The target is a BrnT family toxin from Jiella.

Target sequence: MTFDWDEGKRRWLIDDRKIDFEDMKALFDGRPRLSYSYPRDGEDRTVSLGEINGRLFAVVWMWRGTTLWMITARRAWKREERHYLDMVERH

Starting nanobody, numbered sequentially along the chain: DVQLVESGGGLVQPGGSLRLSCAASGRTFSDLNVGWFRQAPGKEREFVVAISSEGLTLDAVSLEGRFTISRDNAKNTVYLQINSLRPEDTAVYYCASIRRSNIYGLLRRNSDAYWGQGTLVTVSS

Predicted structure:
Amino acid sequence: MTFDWDEGKRRWLIDDRKIDFEDMKALFDGRPRLSYSYPRDGEDRTVSLGEINGRLFAVVWMWRGTTLWMITARRAWKREERHYLDMVERH
Amino acid sequence: DVQLVESGGGLVQPGGSLRLSCAASGRTFSDLNVGWFRQAPGKEREFVVAISSEGLTLDAVSLEGRFTISRDNAKNTVYLQINSLRPEDTAVYYCASIRRSNIYGLLRRNSDAYWGQGTLVTVSS
């Protein structure tokens, strides 16, 4: 799987949210991932929720050809966390 | 109780697509979380993808986005779209109703889930 993003956006996220797209690749390593999609600007965007180092993150992404293009990343919202915990049981 | 019936399996060539259906009856469909599972010959049943009653999906990256789940509450049906089919996708596919916060418990066989009978997908080499 190939990942890409806007490098300016990556720098902004590191500076403002302490989130690096490079670290968000872990959401796509086979761990449980809860997703929903919405249309934006004529394309579907997907929000994927997953746990990294004990914290729940959300990555907004879309396909660009065979590349997973990361648009932004954030901590999960409380409603998203509730939905994640409802579907994903850790053992 | 709820009853689930899978359909849409068949023989396909590599690179092809199939849409599987899981029709539910018995209890209110709009309350159900539904998962798709598969069992290849000689292997244990494995989780494929699930959809919550609210429409959120749960999947594993190992499926590379080839599997898309959706639901139609008016028809009491969950669909599984399988694209870019590969020989390793050959399996019996099961849908199951799942309790919230217990998706992986279904793999331990003694859960409170309601299972369908399965539909066979065969991908020729």

Every structure and outcome here is a computed prediction, and none has been tested by experiment.

## Mutant 1: Tyr104Phe

Taken alone, the Tyr104Phe mutant is predicted to bind about as tightly as the starting design. In the binder's CDR3, either ring rests on target Pro32, which suggests the hydroxyl is dispensable. Elsewhere, binder Asn102 meets target Glu89, while binder Val61 leaves target Gly30. We keep the tyrosine.

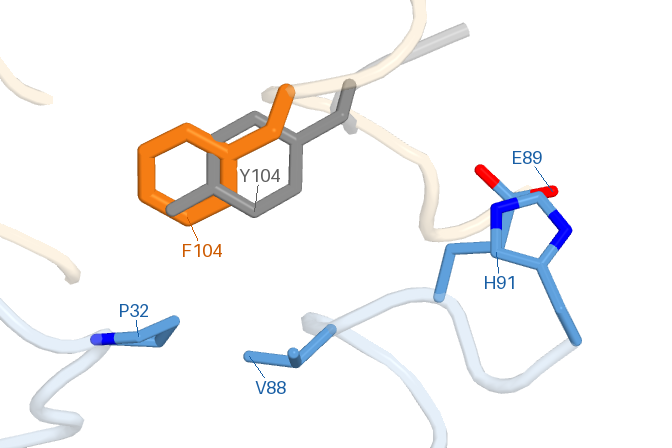
Tyr104Phe, with the old side chain in gray, the new one in orange, and target Pro32, Val88, Glu89 and His91 in blue. Here and below, any dashes link polar atoms that lie close in one sampled model; the description keeps to bonds found in a majority of the models.

## Mutant 2: Ala50Leu and Ser52Ala

When you put Ala50Leu and Ser52Ala into the binder, predicted affinity falls. Both sit in CDR2, where Ser52 lies against target Met87 and Ala50 just grazes it. The mutant cannot be placed reliably on the target, and we cannot separate the added bulk from the lost hydroxyl.

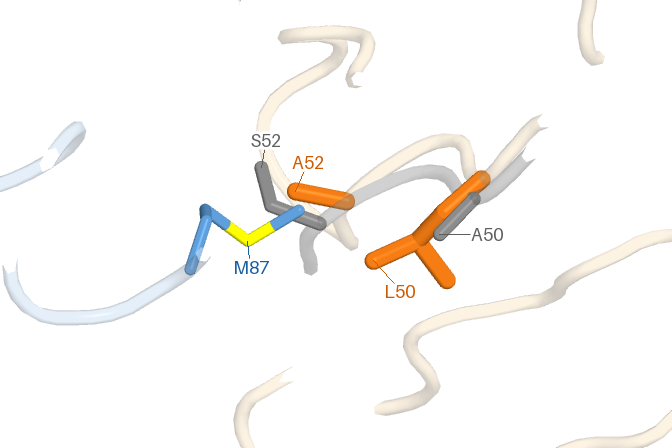
Ala50Leu and Ser52Ala beside target Met87.

## Mutant 3: Ile51Asp

Once Ile51Asp is made, the modelled interaction is undermined. This CDR2 isoleucine hardly reaches target Met87, and the mutant has no dependable pose, so contacts explain little. The residue here usually faces a nanobody's core, where a charge might unsettle the loop.

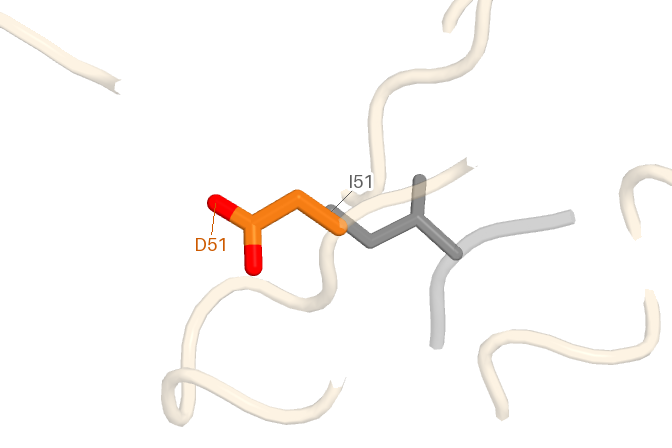
Ile51Asp, with no target residue near enough to draw.

## Mutant 4: Glu54Asp

As a result of Glu54Asp, predicted affinity decreases. The CDR2 glutamate only brushes target His83, and aspartate keeps its charge on a shorter chain. Reach may matter, but with the mutant's placement uncertain, that is a guess.

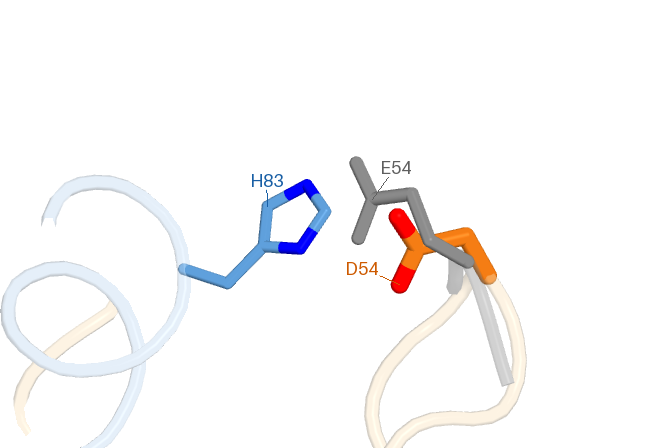
Glu54Asp beside target His83.

## Mutant 5: Leu56Met

Taken alone, the Leu56Met mutant is predicted to bind more tightly than the starting design. Both side chains reach from CDR2 to target Leu34, Tyr36 and His83, where a strand meets a helix. Methionine is unbranched and flexible, so it may fit this largely hydrophobic patch more comfortably. The backbone of binder Gly105 also gains a hydrogen bond to target Glu89, while binder Val61 loses touch with target Gly30. We carry Met56 forward in the best design so far.

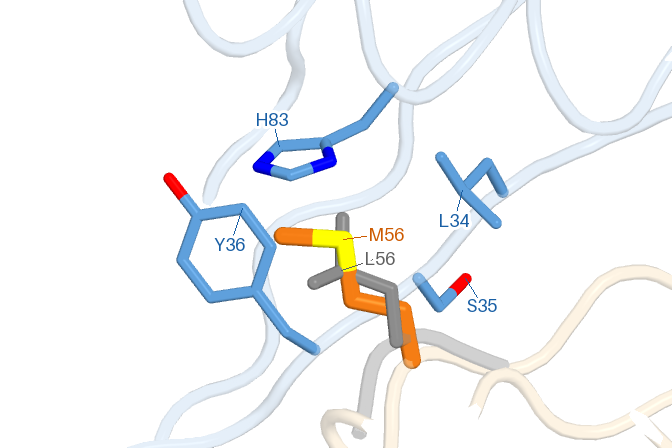
Leu56Met with target Leu34, Ser35, Tyr36 and His83.

## Mutant 6: Glu54Asp with Met56 in place

When you put Glu54Asp into this new binder, predicted affinity falls. Glu54 now leans on target His83, which the shorter aspartate scarcely reaches, supporting the idea that length matters. Binder Asn102 picks up target Val88, but the backbones of binder Ser101 and Gly105 lose their hydrogen bonds to target Asp86 and Glu89, respectively.

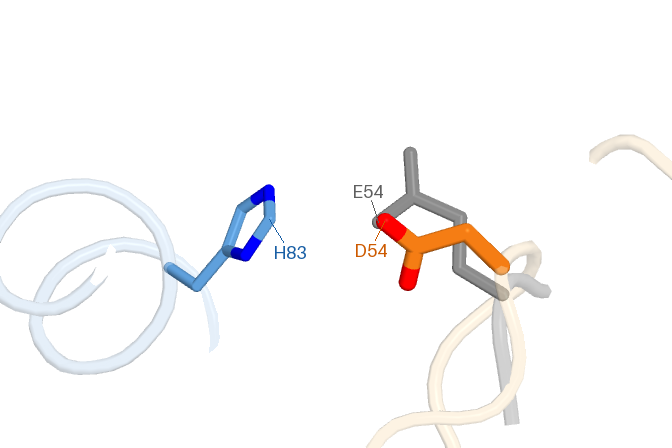
Glu54Asp in the Met56 design, beside target His83.

## Mutant 7: Tyr104Phe with Met56 in place

Once Tyr104Phe is made, the modelled interaction stays about as strong as in the best design so far. Here the tyrosine touches target Glu89 and forms a backbone hydrogen bond to it. Phenylalanine instead settles on target Pro32 and Val88, while binder Ile103 gains a backbone bond with target Met87. The exchange seems even, and tyrosine stays.

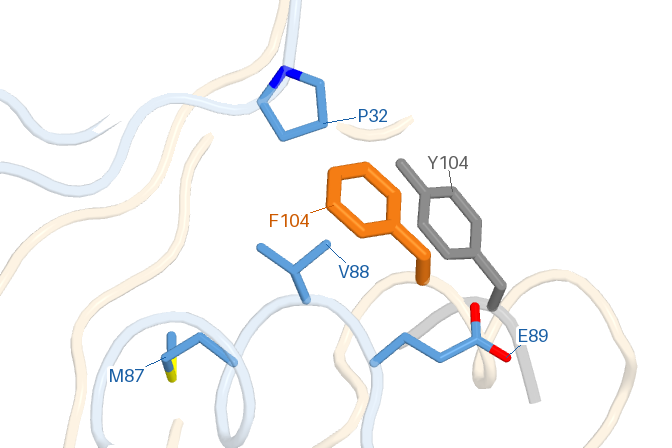
Tyr104Phe with target Pro32, Met87, Val88 and Glu89.

## Mutant 8: Asn110Asp

With Asn110Asp, predicted affinity holds. Neither residue at this CDR3 position keeps a lasting contact with the target, which probably explains why the charge is tolerated. The bond from binder Gly105 to target Glu89 disappears at no evident cost. We keep Asn110.

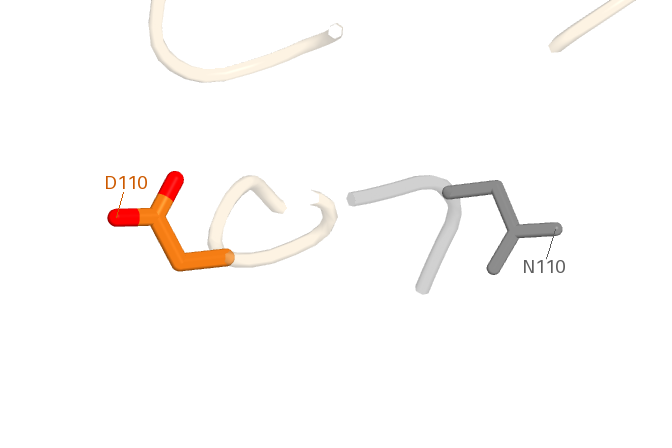
Asn110Asp, with the old binder laid onto the new pose and no target residue near enough to draw.

## Mutant 9: Leu58Asp and Arg108Lys

The mutant with Leu58Asp and Arg108Lys is predicted to bind far less tightly than the best design so far. Leu58, in CDR2, nestles among target Pro32, Arg33, Leu34, Met87 and Val88, whereas Arg108, in CDR3, has no consistent partner. No trustworthy complex emerges. Burying a charge in that greasy site is the likelier problem, though the pair cannot prove it.

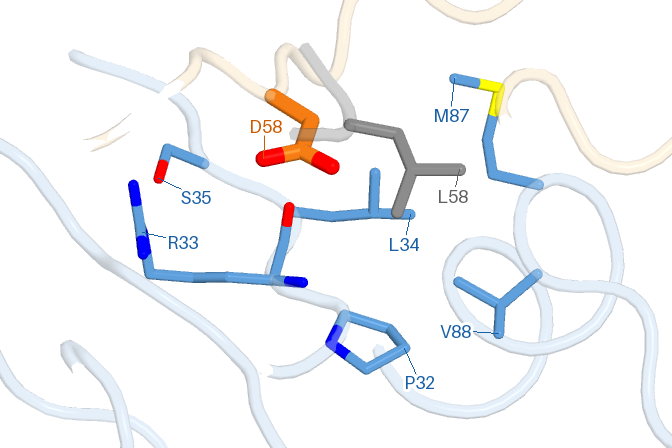
Leu58Asp with target Pro32, Arg33, Leu34, Ser35, Met87 and Val88.

## Mutant 10: Ser52Tyr and Met56Leu

When you put Ser52Tyr and Met56Leu into the binder, predicted affinity falls sharply. One brings a large ring to the position beside target Met87, and the other restores the less favored leucine at target Leu34, Tyr36 and His83. The binding mode becomes uncertain. Since the starting design docks with Leu56, suspicion falls mainly on the tyrosine.

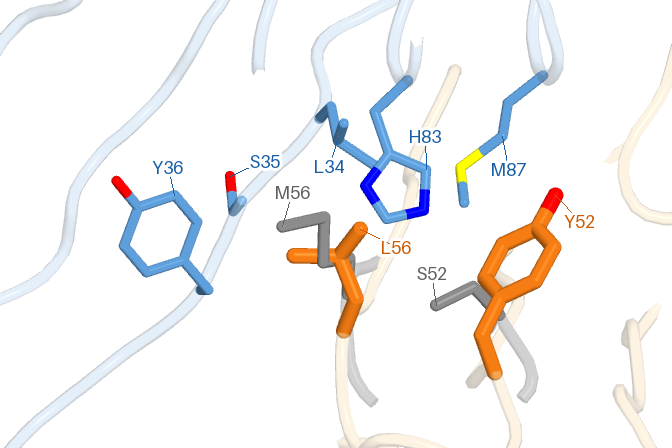
Ser52Tyr and Met56Leu with target Leu34, Ser35, Tyr36, His83 and Met87.

## Mutant 11: Leu58Pro

Once Leu58Pro is made, the modelled interaction is severely undermined, leaving no reliable pose. Leucine bridges the target's strand and helix, while its binder neighbors Thr57 and Asp59 pair backbone to backbone with target Ser35 and Arg33. Proline probably both shortens that bridge and distorts the paired strand.

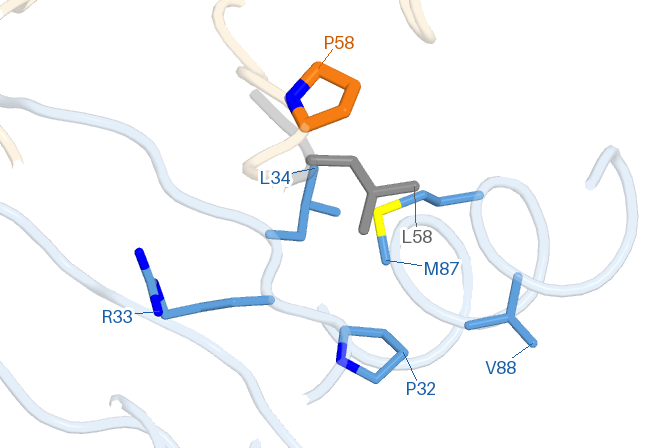
Leu58Pro with target Pro32, Arg33, Leu34, Met87 and Val88.

## Mutant 12: Leu58Phe and Gly105Leu

As a result of Leu58Phe and Gly105Leu, predicted affinity decreases greatly, and the binder finds no convincing placement. Phenylalanine is hydrophobic but may be too big for the space around target Leu34 and Met87. Leucine at 105 may strain CDR3 where the glycine backbone bonds to target Glu89. Either could be responsible.

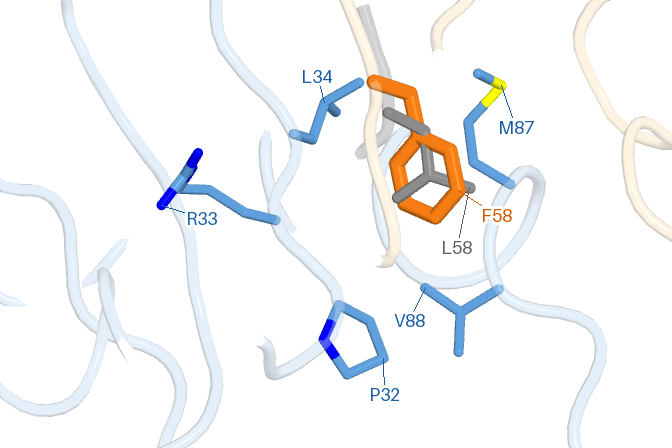
Leu58Phe with target Pro32, Arg33, Leu34, Met87 and Val88.

## Mutant 13: Ser52Tyr

Taken alone, the Ser52Tyr mutant is predicted to bind far less tightly than the best design so far. So tyrosine is enough to lose a well-defined complex, even with Met56 present. Serine sits right against target Met87, and the ring may lack room or fail to replace its short polar side chain.

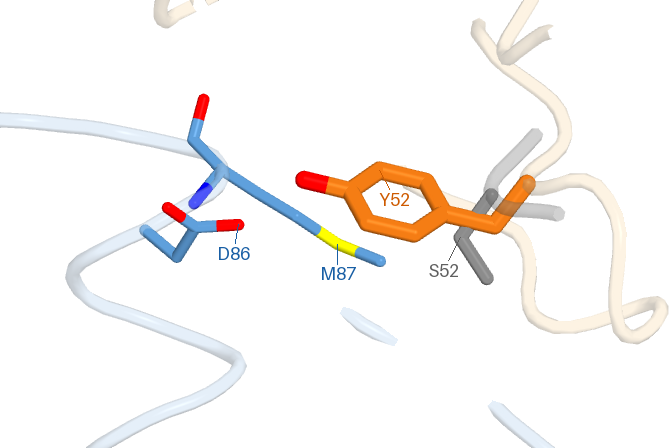
Ser52Tyr beside target Asp86 and Met87.

## Mutant 14: Asp59Tyr and Arg100Tyr

When you put Asp59Tyr and Arg100Tyr into the binder, predicted affinity falls steeply. Asp59, in CDR2, holds target Arg33 through both backbone pairing and a salt bridge, while Arg100, in CDR3, merely skims target Asp86. Tyrosine cannot form that salt bridge, which is a plausible cause, but we have two substitutions and no dependable structure.

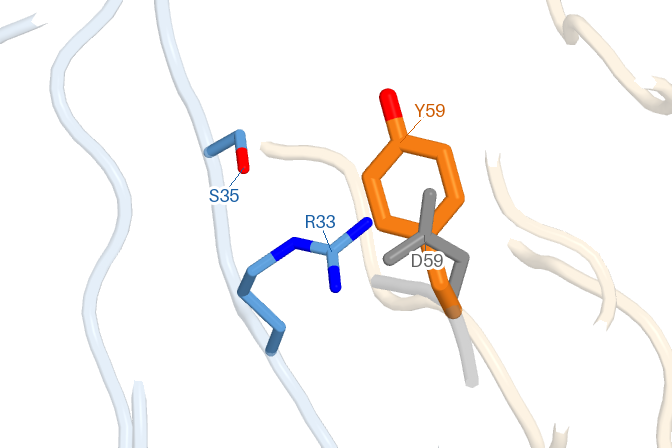
Asp59Tyr laid onto the earlier design's pose, with target Arg33 and Ser35.

## Mutant 15: Thr57Asn and Asp59Tyr

Once Thr57Asn and Asp59Tyr are made, the modelled interaction is badly undermined, and the pose is unresolved. The charge facing target Arg33 is gone again. Asparagine also favors strands less than threonine does, and might loosen the pairing with target Ser35. Asp59Tyr is common to this mutant and the previous one, but neither isolates it.

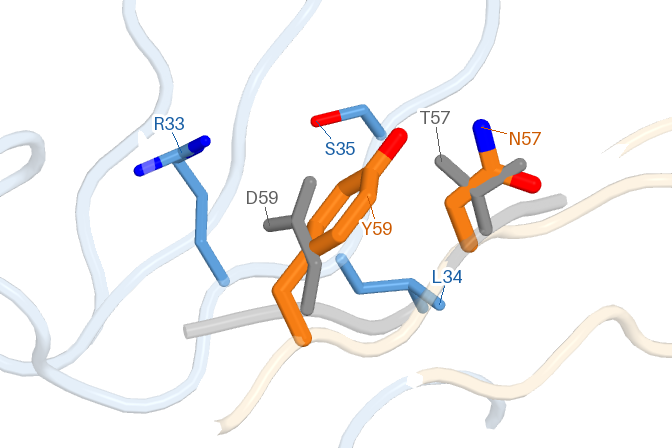
Thr57Asn and Asp59Tyr laid onto the earlier design's pose, with target Arg33, Leu34 and Ser35.

## Mutant 16: Leu58Pro and Arg100Tyr

As a result of Leu58Pro and Arg100Tyr, predicted affinity decreases drastically, with no clear binding mode. Proline alone already costs heavily at this central hydrophobic position, so we learn little about replacing binder Arg100 at the fringe near target Asp86.

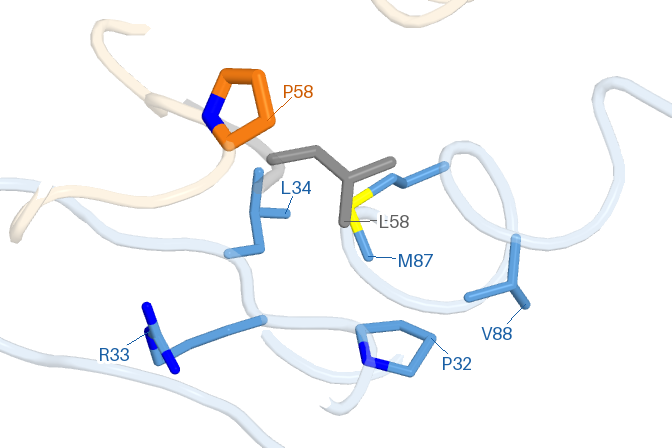
Leu58Pro among target Pro32, Arg33, Leu34, Met87 and Val88.

## Mutant 17: Ser52Ala

Taken alone, the Ser52Ala mutant is predicted to bind far less tightly than the best design so far. Removing just the hydroxyl beside target Met87 leaves the docking in doubt, so crowding cannot be the whole story at this position. The hydroxyl may provide a close fit or help shape CDR2, though no hydrogen bond from it to the target is seen.

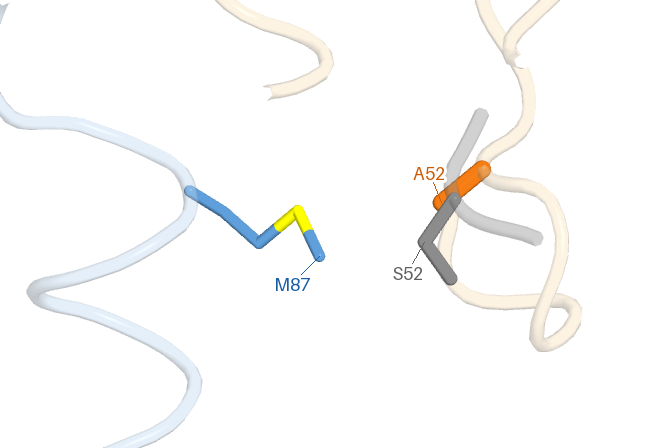
Ser52Ala beside target Met87.

## Mutant 18: Asn102Gly and Ile103Leu

When you put Asn102Gly and Ile103Leu into the binder, predicted affinity rises greatly. The old CDR3 residues make only glancing contact with target Met87 and Glu89. Now Gly102 forms a backbone-to-backbone hydrogen bond with target Glu89, and binder Leu103 and Tyr104 do likewise with target Met87. In exchange, binder Ser101 and Gly105 give up their bonds to target Asp86 and Glu89.

Glycine permits unusual backbone angles, and leucine branches farther from the backbone than isoleucine, so the loop may settle more easily around the end of the target's helix. The credit belongs to the pair, and both enter the best design so far.

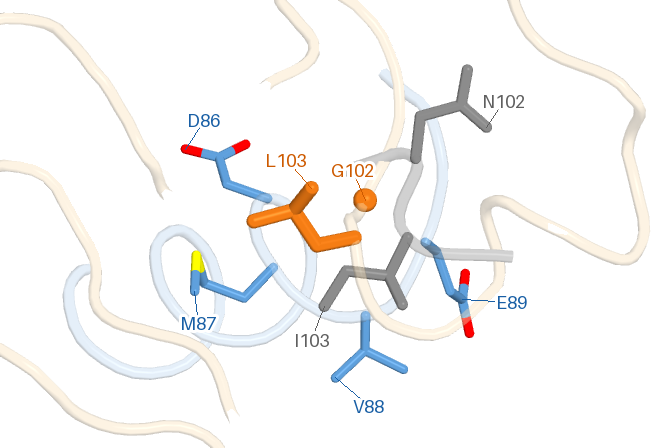
Asn102Gly and Ile103Leu with target Asp86, Met87, Val88 and Glu89.

## Mutant 19: Leu58Glu

Once Leu58Glu is made, the modelled interaction is severely undermined, and even the improved CDR3 cannot secure a pose. Glutamate is longer than aspartate, but it still brings a charge to where leucine meets target Pro32, Leu34, Met87 and Val88. Nearby target Arg33 apparently cannot compensate. We keep Leu58.

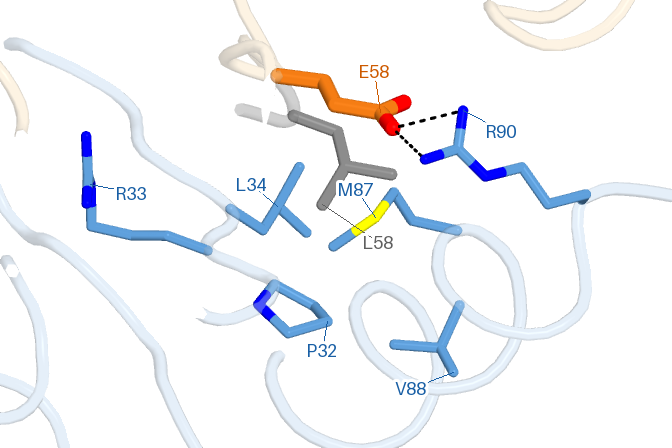
Leu58Glu with target Pro32, Arg33, Leu34, Met87, Val88 and Arg90.

## What this target wants

The best design overall is mutant 18, which carries Leu56Met, Asn102Gly and Ile103Leu. It is predicted to bind far better than the start, with a confidently modelled interface.

Final sequence: DVQLVESGGGLVQPGGSLRLSCAASGRTFSDLNVGWFRQAPGKEREFVVAISSEGMTLDAVSLEGRFTISRDNAKNTVYLQINSLRPEDTAVYYCASIRRSGLYGLLRRNSDAYWGQGTLVTVSS

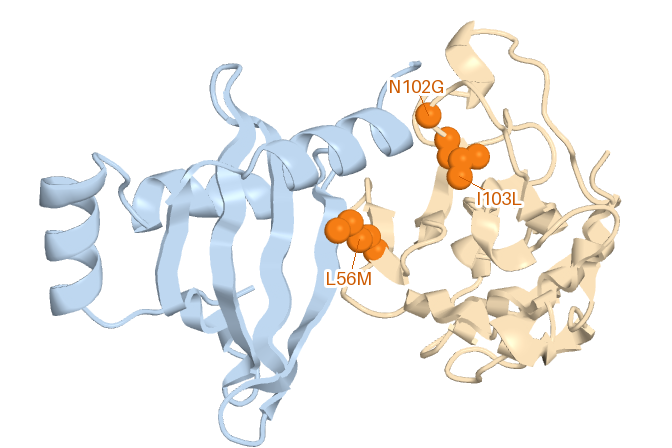
The final complex, with the target in pale blue, the binder in pale orange and the side chains that differ from the start as orange spheres.

The predictions favor a CDR2 that runs along the target's strand, with binder Thr57 and Asp59 pairing with the backbones of target Ser35 and Arg33, and Asp59 adding a salt bridge. Between them, they favor leucine at 58, spanning the hydrophobic surface between strand and helix. Nearby, they prefer flexible methionine at 56, small, polar serine at 52 against target Met87, and glutamate's reach at 54 toward target His83.

In CDR3, they favor Gly102 and Leu103 together, in a loop whose backbone bonds to target Met87 and Glu89. Position 104 supplies a ring against target Pro32 and Val88, and tyrosine and phenylalanine fare alike there in the earlier loop.

They argue against an acid or proline at 58, alanine or tyrosine at 52, and aspartate at 51 or 54. Phenylalanine at 58 and tyrosine at 59 are also suspect, though seen only alongside other substitutions. Overall, the predictions favor preserving the close fit of CDR2 while letting the CDR3 backbone meet the end of the target's helix.